# Mutating an antibody Fv against a HicB family antitoxin

The starting design was an antibody Fv modelled against a type II toxin-antitoxin system HicB family antitoxin from Bacillota. Every structure and binding outcome here was computed, and none was measured.

Target: MYKDVYIFPAIFDYADDGISIEFPDLPGCLSCASTDEEALYMAQDVLKGFLVCMEKENEEIPKPTPLKDIKEEENQRAVLIEVCVASLREKNKNKFVKKTLSIPYYLNVEAERAGINFSQALQVALKEKLNIN

Starting design: VH: QVQLVESGGGLVQPGRSLRLSCAASGFTISPFAMHWVRQVPGKGLEWVSGILFFGSHTVYADFVKGRFTIARDNAKNSLFLQMNSLRAEDTALYYCAKNGGFGEKSPRGMVVWGQGTTVTVSS VL: AIQMTQSPSSLSASVGDRVTITCRTSQTIRNKLNWYQQKPGKAPKLLIYDASNLQSGVPSRFSGSGYGTDFTLTISSLQPEDFATYFCQQTYRFRIAFGQGTKVEIK

The predicted pose of the binder on its target:
């Protein structure tokens, strides 16, 4: 049974030229980065893609190794990575939900005058804040 | 049958450009890490460039120095190498290669190779 | 960039011989080293992954060992089909590197 949310340990392997990212429980789920901030983003991105693809292929997703059981070698750090894959499934791509929001009056007047699509603008802003393309 | 077929090689003058293609059949390329590897006849293998799993990153050998761009087109199930500012030392047989994937124990290994396409850079 | 040095560059051997090829790296790559076999006119074929693991379909006479910077490929009893060029490959960094190759020839 496939879940909406997964947590897997990653290993960040630090070297002179950057950070290598791997998931011990998911052979082939690999990425790289230059900074810790980028490493967290890339680890989440590759994990989401890998799990969605495993689900598509009806592959069994393994049980995550507990963080305490991950062995760190020199220049390695184990990091828990949480991802939600529900939004990436094909069946959910075209679902829309309604949200009722409040915005400052002056922004509403200016946005309406400019012909801004509020739903579209919100989607762009959310994708940027979530680092979703 | 899983297969990679390279094309787009040929004779080209120094400073010019060439675009290599690698068409995949028998599998979908989008989840896999893929690479270009070149070889001068009678010489060793030289890795040129790679695109990581799901297209997350592109990486290049130091000698590329911004001249080559790896890309893929999932709709065409194809990998590309755009080669600009070609030099005589870029003359080689260019292979396309695929890493292992889900359920394979060798995900860092290049498990499928094409037969290569020859690039000759000469005046 | 991680430099890869294979030894020897070439060797001559007879069918039945034990053959040993080494690969040294300029910095630790842990166990992230692969071995490939290439015959003339053909693409390389993966033999050993992660230093010591046999790829599916590869005969058990092939074995690999090593960790860190020193790695070995061994063919326990050379067969006629094993005359080829062998390459090591590091996959510790995403900028891949191959060794220069070792040609195994008939004595």
């Amino acid at each position: 049974m496939y879940k909406d949310v997964y947590i897997f340990p990653a290993i960040f392997d630090y070297a002179d030229d950057g950070i290598s990212i791997e998931f011990p429980d998911l052979p082939g789920c690999l990425s790289c980065a230059s900074t810790d901030e980028e490493a967290l983003y890339m680890a989440q991105d590759v994990l989401k893609g890998f799990l969605v693809c495993m689900e598509k292929e009806n592959e069994e997703i393994p049980k995550p190794t507990p963080l305490k059981d991950i062995k760190e070698e020199e220049n390695q750090r184990a990091v828990l990575i949480e991802v939600c894959v529900a939004s990436l499934r094909e069946k959910n791509k075209n679902k829309f939900v309604k949200k009722t929001l409040s915005i400052p009056y002056y922004l509403n007047v200016e946005a309406e005058r400019a012909g801004i699509n509020f739903s579209q603008a919100l989607q762009v802003a959310l994708k940027e804040k979530l680092n979703i393309n | 049958q899983v297969q990679l077929v390279e094309s787009g090689g040929g004779l080209v003058q120094p400073g010019r450009s060439l675009r290599l293609s690698c068409a995949a059949s028998g599998f979908t390329i989008s989840p896999f890490a893929m690479h270009w590897v070149r070889q001068v006849p009678g010489k060793g293998l030289e890795w040129v460039s790679g695109i990581l799993f799901f297209g997350s990153h592109t990486v290049y050998a130091d000698f590329v120095k911004g001249r080559f761009t790896i890309a893929r087109d999932n709709a065409k199930n194809s990998l590309f190498l755009q080669m600009n500012s070609l030099r005589a030392e870029d003359t080689a047989l260019y292979y396309c290669a695929k890493n292992g994937g889900f359920g394979e124990k060798s995900p860092r290994g290049m498990v499928v190779w094409g037969q290569g396409t020859t690039v000759t850079v000469s005046s | 960039a991680i430099q890869m040095t294979q030894s020897p560059s070439s060797l001559s051997a007879s069918v039945g011989d034990r053959v040993t090829i080494t690969c040294r790296t300029s910095q630790t790559i842990r166990n992230k080293l692969n071995w490939y076999q290439q015959k003339p006119g053909k693409a390389p074929k993966l033999l050993i992954y992660d230093a010591s693991n046999l790829q599916s379909g590869v005969p058990s006479r092939f074995s690999g060992s090593g960790y860190g910077t020193d790695f070995t490929l061994t063919i326990s009893s050379l067969q006629p089909e094993d005359f080829a060029t062998y390459f090591c490959q590091q996959t510790y960094r995403f900028r891949i590197a191959f060794g220069q190759g070792t040609k195994v020839e008939i004595k």

Numbering runs sequentially along each chain. Binder residues are labelled VH or VL, and unlabelled residues belong to the target.

VH Phe54 and VH Phe102 rested on a target helix around Phe50 and Cys53, while VH His57 touched Cys32 and Met42. Salt bridges joined VH Arg108 and VL Lys32 to Glu22, VL Arg30 to Asp13 and Glu73, and VL Arg93 to Asp17. Each mutant was compared with the parent sequence, the best design up to that point.

## VH phenylalanine 102 to proline, glutamate 104 to threonine, proline 107 to arginine and arginine 108 to lysine

With these mutations in place, the binder appeared in the model to fall far below the parent sequence. The pose shifted, and VH Pro102 kept Cys53 but lost Phe50 and Met54, although VH Thr104 reached Met54. VH Arg107 and VH Lys108 found no lasting partners, and the VH salt bridge to Glu22 disappeared. No single mutation could be blamed.

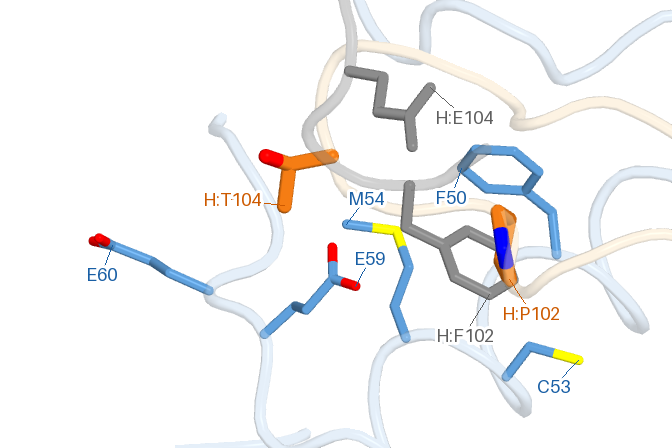
VH phenylalanine 102 to proline and glutamate 104 to threonine, with old side chains gray, new ones orange, and target residues including Phe50 and Met54 blue. These views use one predicted model apiece and draw its polar contacts as dashes; the description keeps to bonds found in a majority of the models.

## VH phenylalanine 102 to glycine; VL arginine 93 to leucine

I'd call this pair a loser for predicted binding. Without a side chain, VH Gly102 only grazed the helix, and the pose moved. VL Leu93 lay against Ala15 and Gly18 through Ser20 but gave up the Asp17 salt bridge. Lost hydrophobic burial and lost charge pairing may both have contributed.

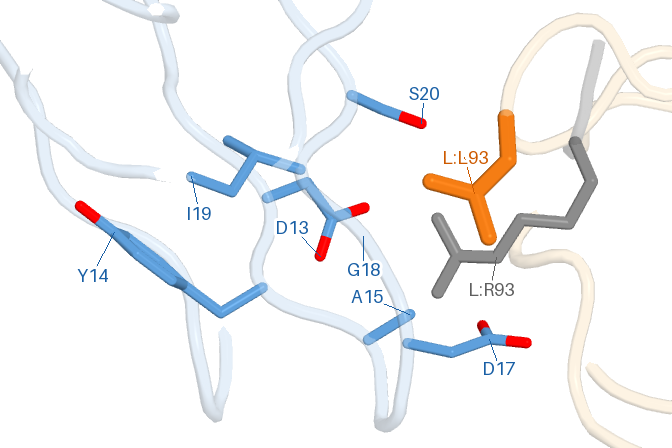
VL arginine 93 to leucine, beside target Ala15, Asp17 and Ser20.

## VH histidine 57 to arginine; VL arginine 30 to leucine

This mutant's computed binding was weaker than that of the parent sequence. VH Arg57 kept Cys32 and Met42, adding a hydrogen bond to the Cys32 backbone and a salt bridge to Glu38. VL Leu30 still touched Glu73 but could not pair with its charge or that of Asp13, which perhaps outweighed those gains.

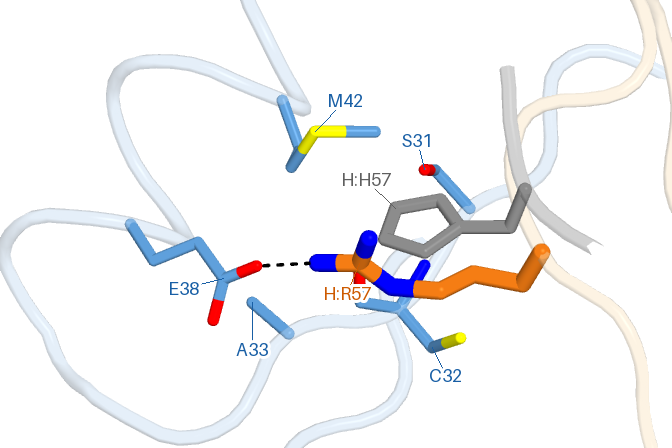
VH histidine 57 to arginine, near target Cys32, Glu38 and Met42.

## VH histidine 57 to aspartate; VL arginine 30 to lysine, arginine 93 to lysine and phenylalanine 94 to threonine

For this combination, predicted binding was much lower. The binder could not be placed reliably on the target, so contacts cannot explain the result. All the replaced residues had touched the target in the parent sequence.

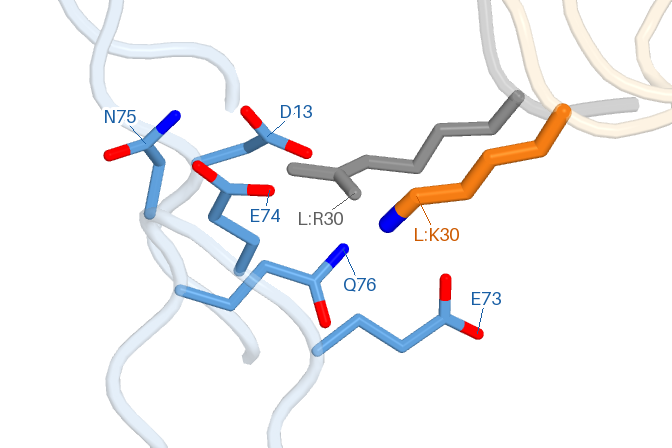
VL arginine 30 to lysine, with target Asp13, Glu73 and Gln76.

## VH glutamate 104 to leucine and arginine 108 to lysine

These mutations rendered the binder far less potent in the prediction. VH Glu104 had only brushed Pro27, whereas VH Arg108 had paired with Glu22 and leaned on Leu30. Neither replacement held a contact, and the pose shifted. Lysine keeps the charge but lacks arginine's flat, hydrogen-bonding guanidinium group, which this site may need.

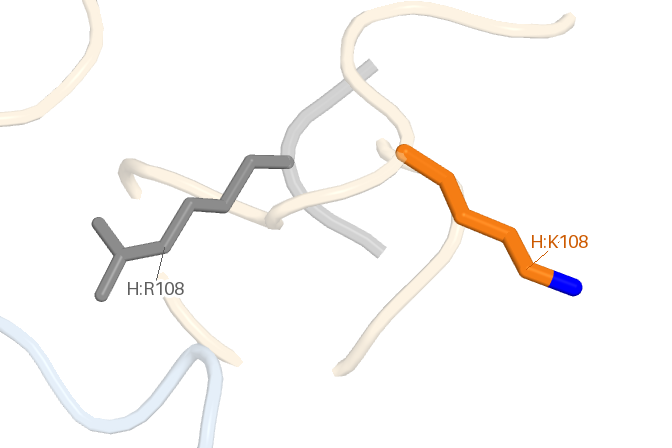
VH arginine 108 to lysine, with the old binder overlaid on the new pose and no target residue near enough to draw.

## VH proline 31 to isoleucine, serine 56 to phenylalanine and histidine 57 to phenylalanine

These mutations on the binder brought modelled binding down. VH Ile31 touched Cys53 as proline had, VH Phe56 merely skimmed Met42 and Asp45, and VH Phe57 kept Cys32 but lost Met42. VH Phe102 also slipped off Cys53. The added hydrophobic bulk apparently found little to bury itself against.

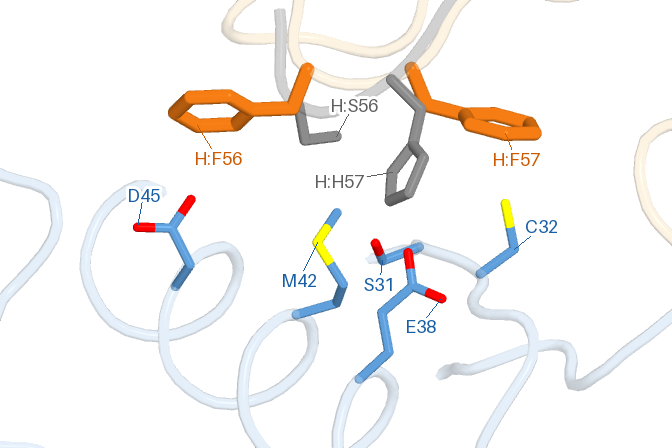
VH serine 56 and histidine 57, each to phenylalanine, near target Cys32, Met42 and Asp45.

## VH leucine 52 to phenylalanine and proline 107 to alanine

With this pair in place, the binder was predicted to outbind the parent sequence, and both mutations were carried forward. The contacts do not explain the gain. VH Phe52 lost leucine's faint touch on Cys32, and VH Ala107 kept Pro27 while letting go of Gly28.

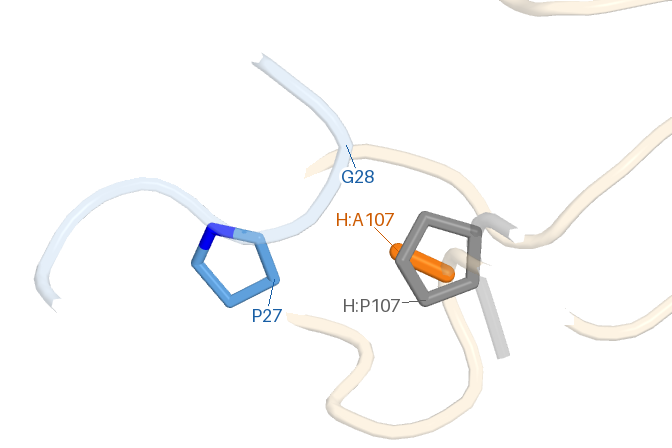
VH proline 107 to alanine, beside target Pro27 and Gly28.

## VH phenylalanine 53 to threonine, alanine 107 to lysine and arginine 108 to proline; VL phenylalanine 94 to histidine

I'd call this set a heavy loser for computed binding. VH Thr53 kept Val46 but lost Gly49 and Phe50, VH Lys107 scarcely reached Pro27, and VH Pro108 surrendered Glu22 and Leu30. VL His94 gained hydrogen bonds to the Ile21 and Ser31 backbone, apparently too little to compensate.

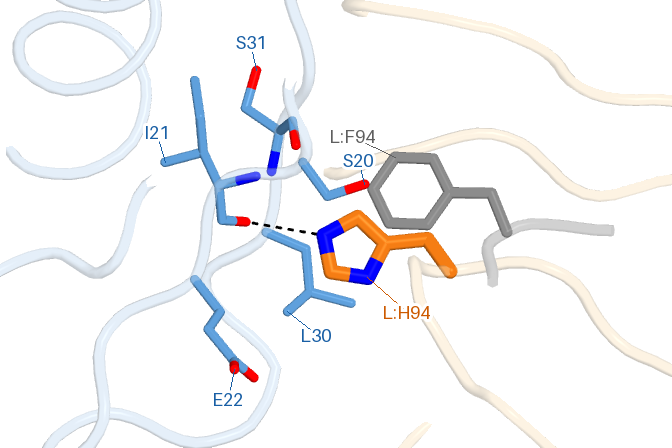
VL phenylalanine 94 to histidine near target Ser20, Ile21 and Ser31, with the old binder overlaid on the new pose.

## VH glycine 55 to serine, histidine 57 to asparagine, phenylalanine 102 to methionine and glycine 103 to methionine

This mutant's predicted binding was stronger, and it became the parent sequence. Where glycine had made no lasting contact, VH Met103 reached Leu26, Pro27, Phe50, Met54 and Pro62. VH Met102 still covered Phe50, Cys53 and Met54, and its backbone hydrogen-bonded to that of Gly28. Flexible, nonpolar methionines plausibly molded themselves to this patch.

VH Asn57 kept a hydrogen bond to Ser31 and added one to the Cys32 backbone, while VH Ser55 stayed unengaged. The gain, which cannot be assigned to one mutation, came even though VL Arg30 lost its salt bridges.

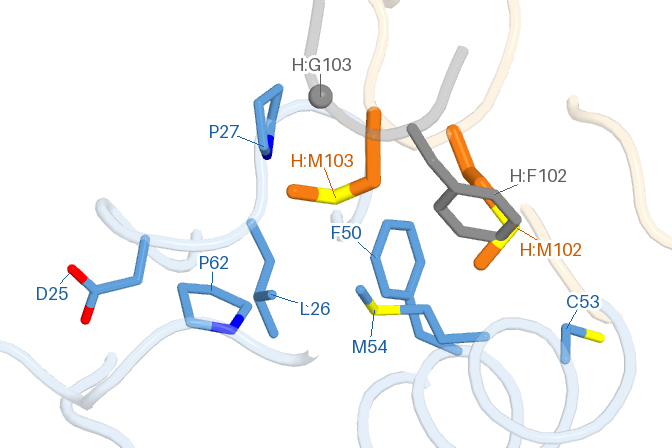
VH phenylalanine 102 and glycine 103, each to methionine, among target Leu26, Pro27, Phe50 and Met54.

## VH methionine 102 to glutamine; VL phenylalanine 94 to isoleucine

For this pair, expected binding was much lower. VH Gln102 kept Gly28 and Phe50 and hydrogen-bonded to Glu59, but left Cys53 and Met54. Glutamine is close to methionine in size, so its polarity may have been the trouble. VL Ile94 also lost Gly18, Ile19 and a backbone hydrogen bond to Ser20.

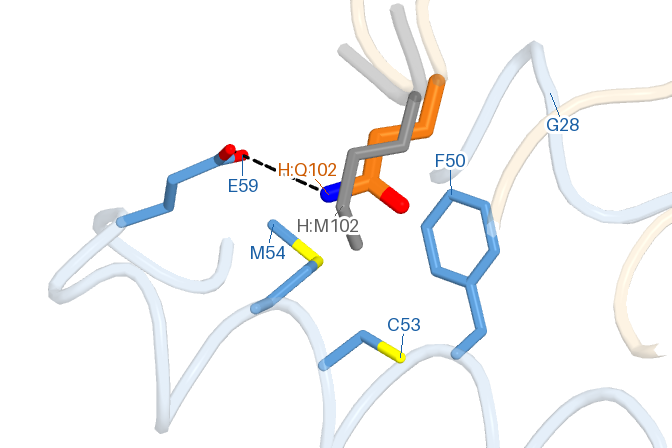
VH methionine 102 to glutamine, near target Phe50, Met54 and Glu59.

## VH phenylalanine 52 to leucine; VL arginine 93 to histidine and arginine 95 to histidine

These mutations rendered the modelled binder far less potent. The VL arginines had formed salt bridges to Asp17, and VL Arg93 to Asp13 as well. The histidines, shorter and mostly uncharged, only hydrogen-bonded to Asp17, probably a poor exchange at an acidic site. VH Leu52 kept Ser31 but lost the ring's acquired contacts with Leu30 and Cys32.

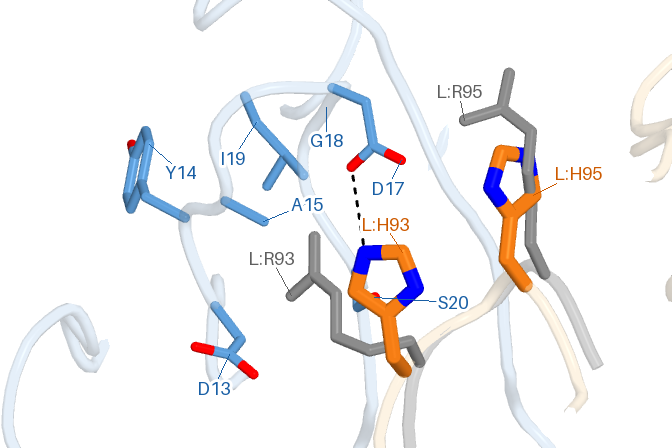
VL arginines 93 and 95, each to histidine, near target Asp13 and Asp17.

## VH alanine 107 to tryptophan; VL arginine 93 to leucine

This pair on the binder sent predicted binding sharply down. VH Trp107 extended from Pro27 to Gly28 and Leu30, but VH Phe52 came away from Ser31 and Cys32. VL Leu93 replaced arginine's salt bridges and hydrogen bonds with simple packing against Asp13 and Ser20, again suggesting that this polar network mattered.

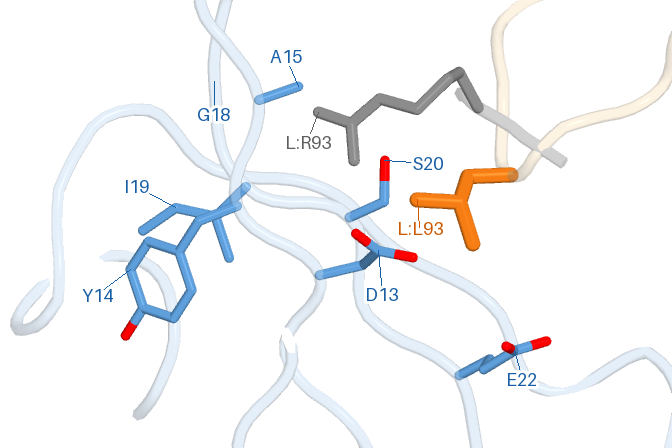
VL arginine 93 to leucine, beside target Asp13, Gly18 and Ser20.

## VH proline 31 to arginine and phenylalanine 53 to glycine; VL isoleucine 96 to alanine

With these mutations in place, the binder appeared in the model to outbind the parent sequence, and all three were kept. VH Arg31 retained Cys53 and added a salt bridge to Glu57, one helical turn along. VH Gly53 gave up Phe50 and Cys53, but VH Phe54 settled against Phe50. VL Ala96, like its predecessor, made no stable contact. The new charge pair is a plausible cause, though it was never isolated.

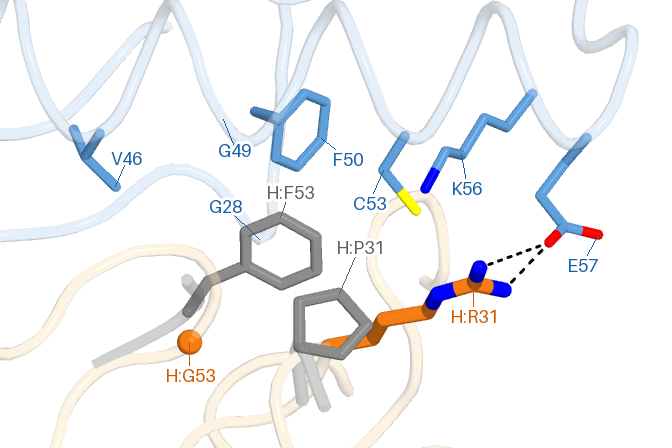
VH proline 31 to arginine and phenylalanine 53 to glycine, near target Phe50, Cys53 and Glu57.

## VH glycine 109 to alanine; VL tyrosine 92 to valine

I'd call this pair about neutral for predicted binding, and the parent sequence stayed. VH position 109 had no firm contact either way. VL Val92 lost tyrosine's hydrogen bond and close packing with Asp13, and VL Arg93 also released Asp13, suggesting that these interactions were dispensable here.

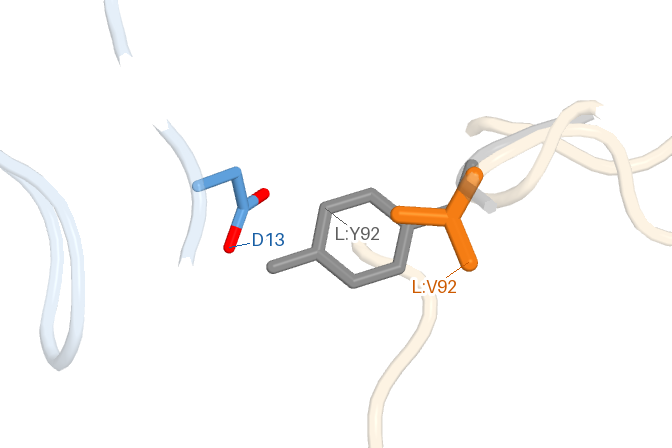
VL tyrosine 92 to valine, beside target Asp13.

## VH threonine 28 to lysine and serine 56 to aspartate; VL arginine 95 to proline

This mutant's computed binding was weaker than that of the parent sequence. Neither VH position engaged the target before or after. VL Pro95 lost the hydrogen bond to the Asp17 backbone, and VL Arg93 lost its Asp17 salt bridge. Proline's rigid backbone may have reshaped the loop.

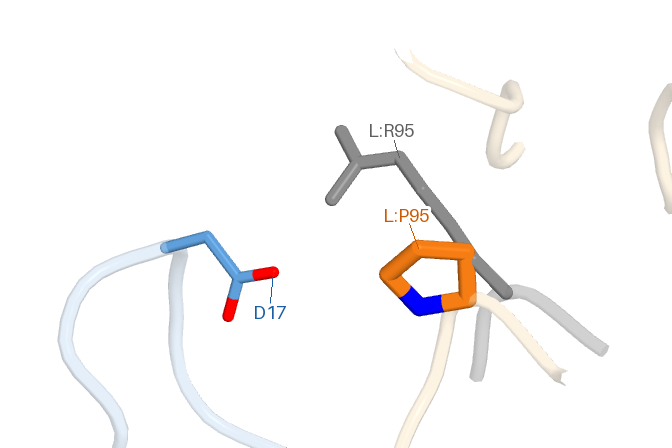
VL arginine 95 to proline, beside target Asp17.

## The resulting design and what the target wants

The best design, predicted to bind far better than the start and with a confidently modelled interface, carried VH Arg31, Phe52, Gly53, Ser55, Asn57, Met102, Met103 and Ala107, plus VL Ala96.

Final design: VH: QVQLVESGGGLVQPGRSLRLSCAASGFTISRFAMHWVRQVPGKGLEWVSGIFGFSSNTVYADFVKGRFTIARDNAKNSLFLQMNSLRAEDTALYYCAKNGGMMEKSARGMVVWGQGTTVTVSS VL: AIQMTQSPSSLSASVGDRVTITCRTSQTIRNKLNWYQQKPGKAPKLLIYDASNLQSGVPSRFSGSGYGTDFTLTISSLQPEDFATYFCQQTYRFRAAFGQGTKVEIK

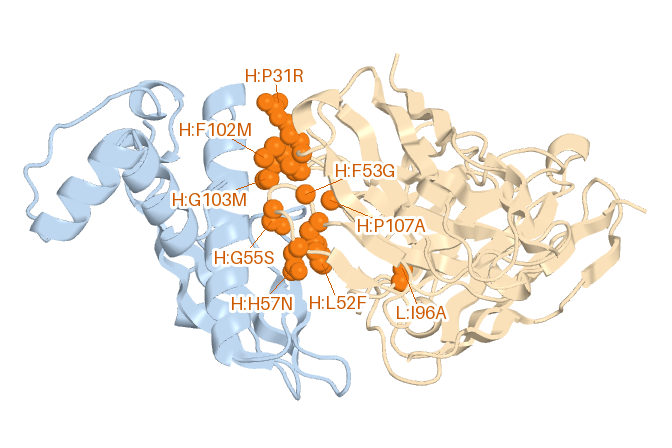
The whole final complex, with the target pale blue, the binder pale orange, and side chains that differ from the start as orange spheres.

Because mutations came in groups, preferences at single positions are inferences. The predictions favored nonpolar cover over Phe50, Cys53 and Met54, supplied by VH Met102, VH Met103 and VH Phe54. Along the target's strands they favored aromatic rings at VH 52 and VL 94, with a compact hydrogen-bonding side chain at VH 57. Acidic sites were best served by arginine: VH 108 for Glu22, VH 31 for Glu57, and VL 93 and VL 95 for Asp17.

The predictions disfavored mutants that replaced the arginines at VH 108, VL 93 or VL 95, even where lysine preserved the charge. They also went against glycine, proline or glutamine at VH 102, and against large side chains at VH 107.